Side-chain swaps in a minibinder against a bacterial AbiEii/AbiGii family protein

How can a small helical protein cover a surface where greasy side chains lie among acidic ones and exposed backbone? Burying the greasy parts is favorable, but every polar group that loses its water needs a new partner. That was the problem posed by this site on a bacterial nucleotidyl transferase of the AbiEii/AbiGii toxin family. All structures and outcomes here are computational predictions, and no effect on binding has been measured by experiment.

The target sequence was: MPELRFGEILRVLTDHEVRFVVIGAIAAIAQGYPLTTQDIDITPARDPDNLERLAAALQELEARLRVPADEQGVEFPIDAQMLGNADMWTLRTPYGDLDVSYVPSGTGGYADLRRDARTETIEGVEVFIASLADIIRSKEAAGRVKDQAQLPALRRTLELLRERERRAQE

The starting binder, of 82 residues, was: NKLLEKAKKKAYEKIKKREGKKVADYYSDNLDGFAEALIRYAKKKKVKFTKKEYEERFSIFAEQLIREYREDGKDKEEVEKQ

The predicted pose of the binder on its target:
């Protein structure tokens, strides 16, 4: 079975000094959620300088628009102005799929998510990940069926994490 | 560019058919921005897109906008304000 290669996505983003928080399944897994995934979700800062850095990173990653019927995806213009032209992007790279969401449901975007973000090493890359509390808040606001199905396990994972942290302080 | 404008109009109509006129109008600036980006791209790469290539790219971008609308509560709130 081929190994998950999203670590290369994180490395390229970090090497280009993109400011971002990892959200969604990867962030939850890093905090104890029992799941596997092939996709990575991020919330980058949306200022012009960071959009330029993101554009450079996505160009190096050869990012394309994700299309269900096209394994390779479709080439599109990648520049800072274009990347700011939508609130989310669903992308495909040779290393896996990447979703960009500047303002996930129920959040205030990068600045909001960064406040409680945790530092984790994922595939050898040190990144900020959204706290479980923020992931849960966002999924509650989104209200999609798949999100609602995940909430019980996410809430239990958060309870276990908080209990371990309280015991460590005693 | 006449082919580009026709593809943009088709993308607008796709959003309108799927989510209604209010939603399509909300994203019309985004469709304009995508058109401008394709012009910059074609000029930089010295390529001429065919009708089919323009339509494909606009259709894919419209699907992305429809997904954004359906999955992003903020966009729904903004549309309801209109």

The binder's helix 2 lay against target P77 and M82, while its helix 3 ran from target V74 to the strand carrying M88, W89 and T90. Each mutant was made from the running best, initially this starting design, and compared with it.

The first mutant swapped G to T at position 33, in helix 2, and the modelled interaction got much weaker. The glycine had only grazed target M82 and N85, and with threonine the binder could not be placed reliably. A branched side chain probably had too little room where the helix passed so close to the target. Glycine stayed.

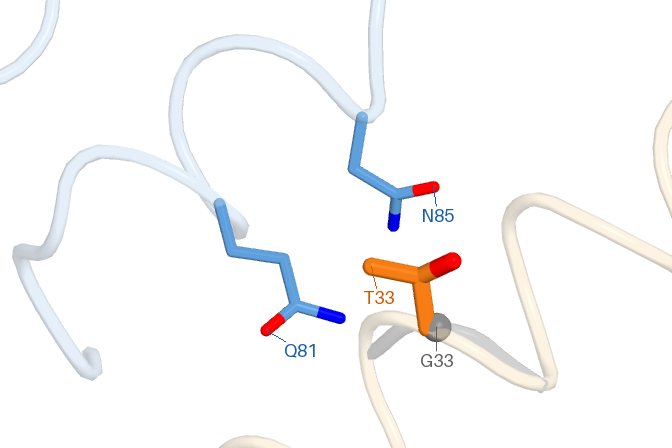
G to T at position 33, laid onto the earlier pose near target Q81 and N85, with the old side chain gray, the new one orange and target residues blue. Dashes in these pictures mark polar contacts in a single prediction; only those that persist from model to model count as bonds in the text.

E to N at position 68, in helix 3, underperformed badly in silico and was dropped. The glutamate had hydrogen-bonded to the backbone of target D87 and rested against D87 and M88, despite sharing the aspartate's charge. The mutant gave no dependable binding geometry. Asparagine removed the like charge, but it may have been too short to reach that backbone.

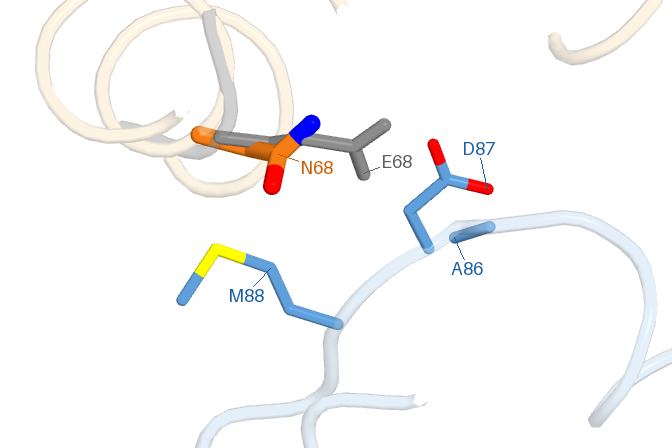
E to N at position 68, overlaid on the earlier pose beside target A86, D87 and M88.

A double mutant, E to D at both positions 68 and 71, was inferior by the score and was set aside. Binder E68 had reached the backbone of target D87, while E71, further along helix 3, had formed a salt bridge with target R144. The new complex was too uncertain to read. Each swap kept the charge and removed a methylene, which suggested a problem of reach, though neither could be blamed individually.

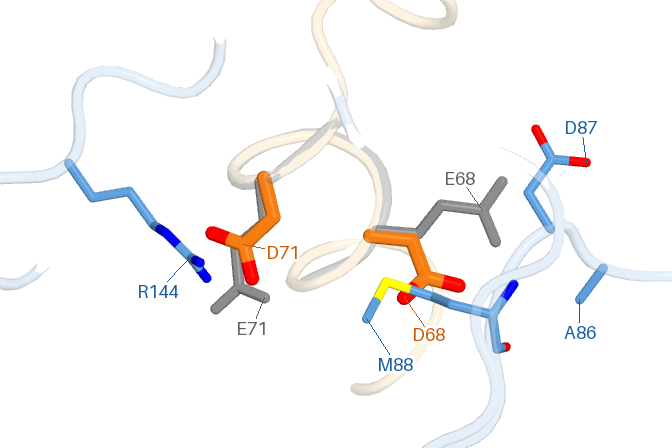
E to D at positions 68 and 71, superimposed on the earlier pose with target A86, D87, M88 and R144.

Next came A to G at position 37 with Q to T at position 64, and the modelled interaction got much stronger. In helix 2, the alanine had leaned on target P77 and M82, which glycine only brushed. In helix 3, the glutamine had hydrogen-bonded to the backbone of target M88 and T90 and lain against W89, whereas threonine just skimmed A86 and M88. Binder F61 also lost touch with target M82. These losses did not explain the gain. Smaller residues may have let the helices settle more comfortably, but the credit belonged to the pair, and both entered the running best.

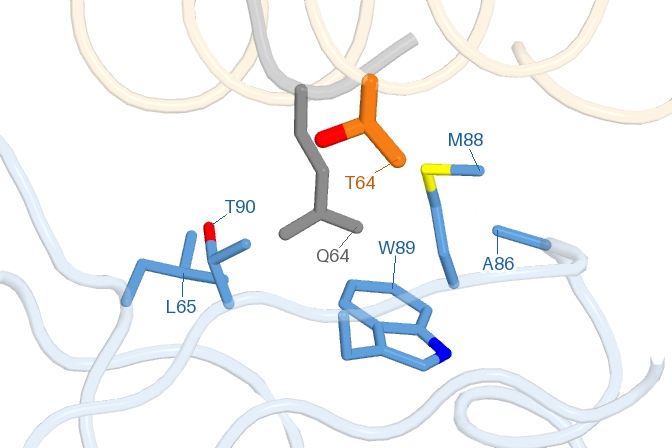
Q to T at position 64, among target L65, A86, M88, W89 and T90.

Swapping R to A at position 57, in helix 3, was expected to reduce affinity sharply. Arginine had laid its side chain against target V74 and hydrogen-bonded to the backbone of E75. With alanine, no trustworthy placement emerged, plausibly because a methyl group could supply neither the long nonpolar stem nor the donor at its tip. The arginine was retained.

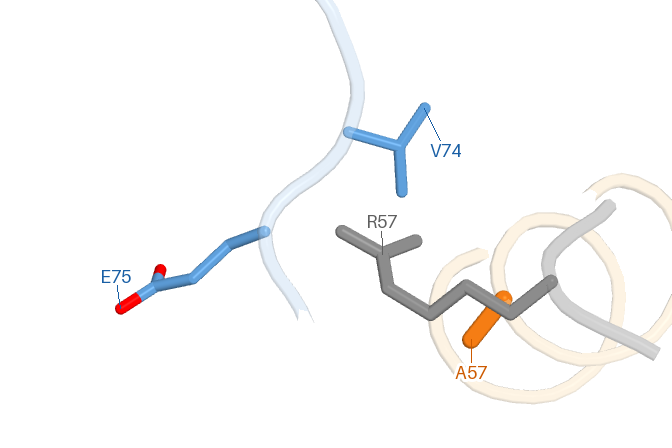
R to A at position 57, beside target V74 and E75.

E to H at position 36 left the modelled interaction essentially unchanged. Neither side chain at this helix 2 position made a lasting contact with the target, which probably accounted for the indifference. Elsewhere, binder R67 was no longer near the like charge of target R144, to no evident benefit. The running best stayed as it was.

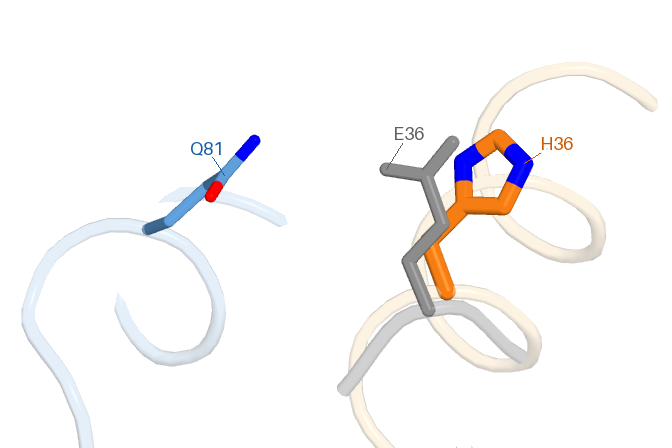
E to H at position 36, shown with target Q81.

The mutant with R to E at position 67, in helix 3, underperformed in silico. Both side chains touched target M88, and the swap ended the close approach of two positive charges at target R144, so the contacts offered no clear explanation. One possibility was that another carboxylate was unwelcome on an already acidic stretch of binder facing target D87. The swap was not kept.

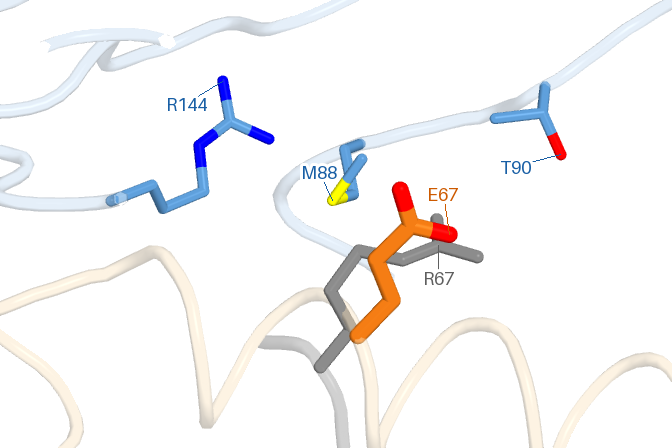
R to E at position 67, with target M88, T90 and R144.

L to Q at binder position 65 proved far inferior by the score. This helix 3 leucine had no persistent contact with the target, yet the mutant's position on the target became uncertain. Leucine may have supported the binder's own core, where a polar amide could have unsettled the helices that presented the interface. The leucine remained in place.

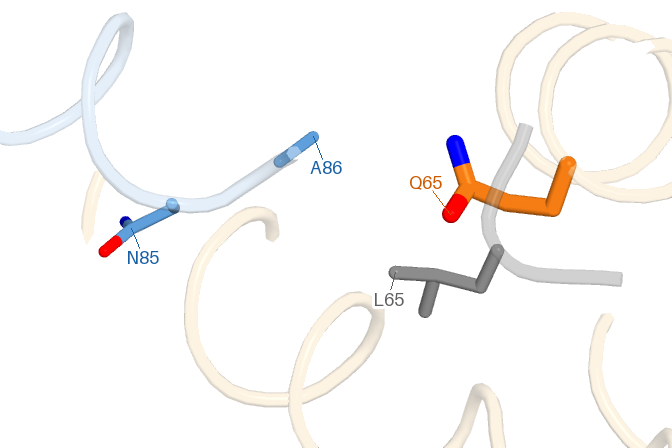
L to Q at binder position 65, shown with target N85 and A86.

With F to M at position 61, also in helix 3, the modelled interaction weakened greatly. Phenylalanine had nestled against target A86 and W89, and methionine kept only W89. Binder R67 also moved away from target R144. The broad, rigid ring apparently filled this spot better than a thin, flexible chain could, and the running best kept it.

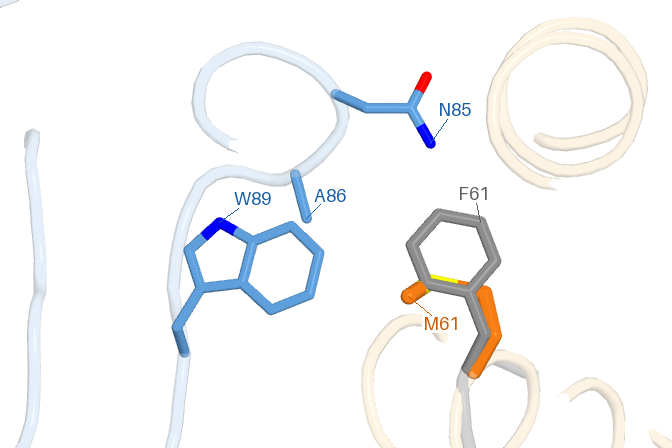
F to M at position 61, near target N85, A86 and W89.

Y to M at position 41, in helix 2, outperformed the running best in silico. Tyrosine had hydrogen-bonded to target E75 and lain across E75, F76 and P77. Methionine gave up the hydrogen bond but stayed against F76 and P77, and binder K45 gained a salt bridge with target E75. The slimmer side chain may have preserved the nonpolar contact while giving lysine access to the carboxylate. This mutant became the running best.

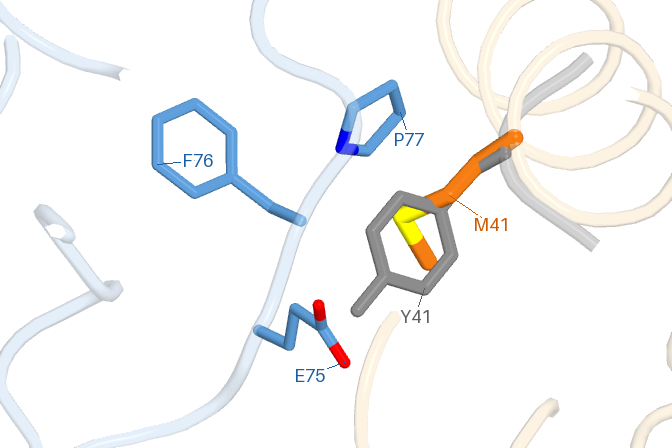
Y to M at position 41, alongside target E75, F76 and P77.

The swap of I to A at position 60, in helix 3, was expected to enhance affinity. Isoleucine had met target L65, V67 and V74, and alanine still reached L65 and V74. Meanwhile binder F34 gained contact with target F76 and P77, and binder R57 with target E75, although binder R67 lost its contact with target M88. Less bulk here seemed to let other parts of the binder sit closer. The alanine was carried forward.

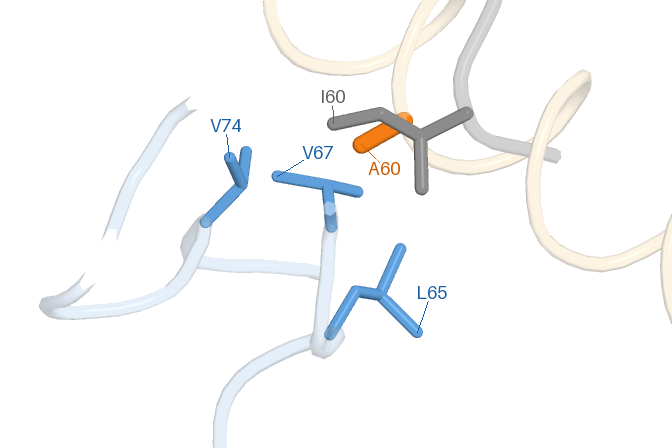
I to A at position 60, facing target L65, V67 and V74.

Combining A to D at position 60 with E to K at position 68 made the modelled interaction far weaker. Aspartate put a charge against the nonpolar target residues V67 and V74. Lysine formed a salt bridge with target D87 but lost the glutamate's hydrogen bonds to the backbone of D87 and M88. Binder R57 also lost its backbone hydrogen bond and packing at target E75, and binder F34 parted from target F76. Stripping water from the aspartate, losing the backbone bonds, or both could have outweighed the new ion pair. Neither swap was kept.

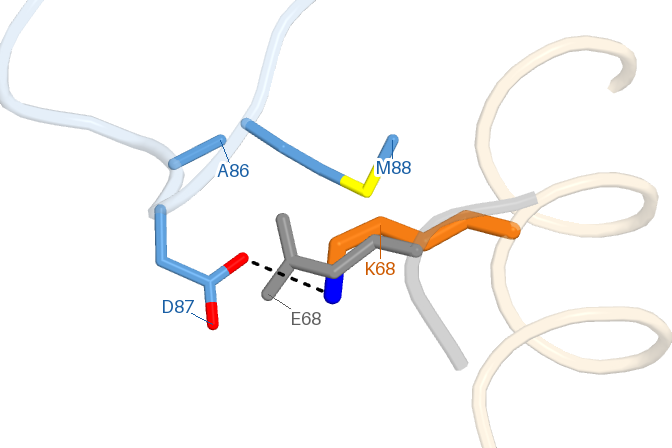
E to K at position 68, next to target A86, D87 and M88.

D to N at position 72, in the loop after helix 3, came out about level by the score. Aspartate had sat near the like charge of target D87, while asparagine made only glancing contact with D87 and M88. The repulsion had presumably cost little, perhaps because water screened it. The running best retained aspartate.

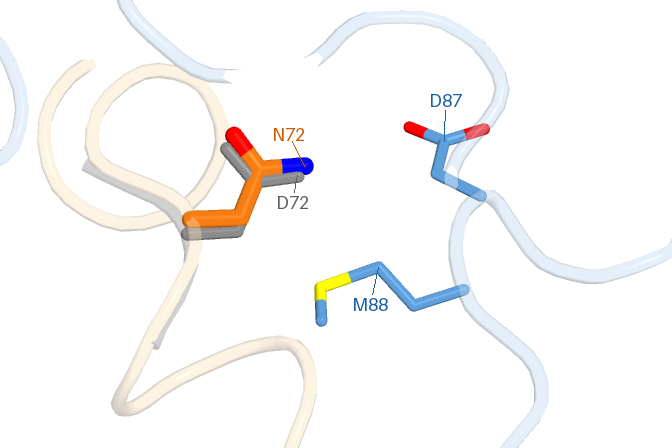
D to N at position 72, near target D87 and M88.

For E to Q at position 68, predicted affinity hardly moved, and the swap was not adopted. Like glutamate, glutamine rested on target D87 and M88 and hydrogen-bonded to the D87 backbone. It lost the bond to the M88 backbone but added one to the D87 side chain. Set beside the poor showing of the shorter asparagine in the starting design, this suggested that length and hydrogen bonding mattered more here than negative charge.

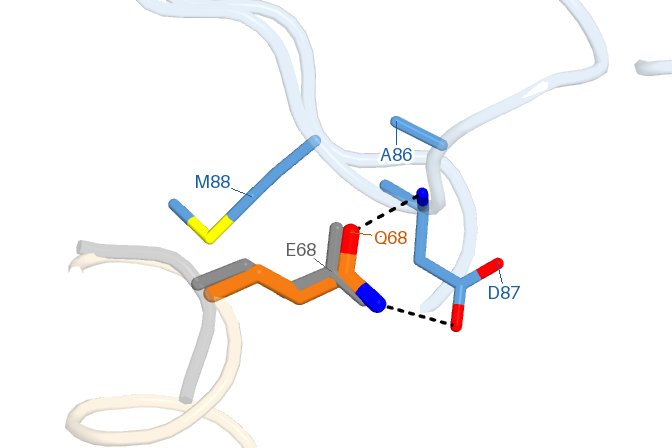
E to Q at position 68, with target A86, D87 and M88.

E to R at position 56, in helix 3, performed about as well as the running best in silico. Glutamate had scarcely reached target V74. Arginine lay against it, formed a salt bridge with target D70 and hydrogen-bonded to the backbone of G73. It also approached the positive target R64, however, and binder R57 lost its packing against target E75. The gains and costs may have cancelled, and the swap was left out.

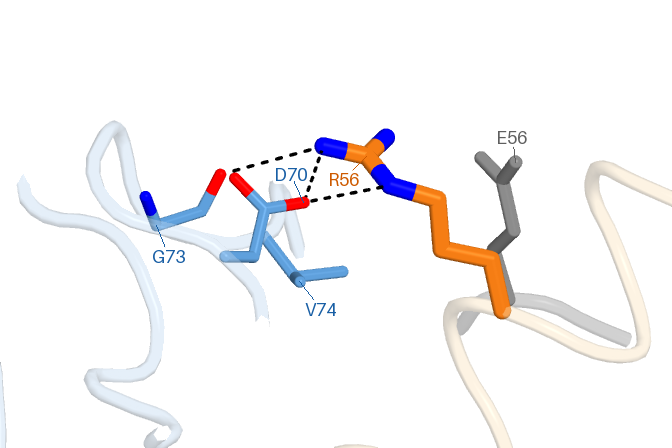
E to R at position 56, beside target D70, G73 and V74.

The best design overall thus carried A to G at position 37, Y to M at position 41, I to A at position 60 and Q to T at position 64. It was far superior to the start by the score, and its interface was predicted with confidence.

Its sequence was: NKLLEKAKKKAYEKIKKREGKKVADYYSDNLDGFAEGLIRMAKKKKVKFTKKEYEERFSAFAETLIREYREDGKDKEEVEKQ

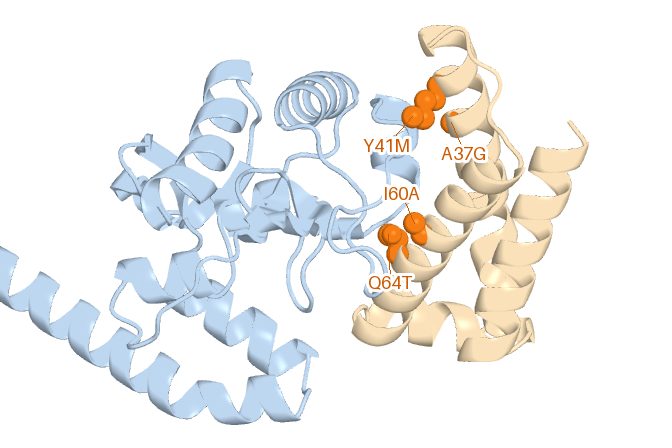
The whole final complex, with the target pale blue, the binder pale orange and the side chains that differ from the start as orange spheres.

What, then, did this target want from a binder? On helix 2, the predictions favored a nonpolar face, with F34, L38 and M41 covering the patch formed by target F76, P77 and M82. Around it, binder R40 and K45 paired with target D79 and E75, and binder N30 hydrogen-bonded to target N85, although of these positions only 41 was varied. On helix 3, they favored arginine at 57 to reach target E75, an aromatic ring at 61 against target W89, and glutamate or glutamine at 68 to reach the backbone of target D87. They also preferred leucine at binder position 65, probably for internal support, and arginine over glutamate at 67.

Between those anchors, the predictions favored small residues: glycine at 33, alanine at 60, and the jointly tested glycine at 37 and threonine at 64. They argued against adding bulk at 33, shortening 57 or 68, making 65 polar, or combining an acid at 60 with lysine at 68. An extra salt bridge or one less like charge did not by itself ensure a stronger modelled interaction, which appeared to depend more on side chains of the right size and reach.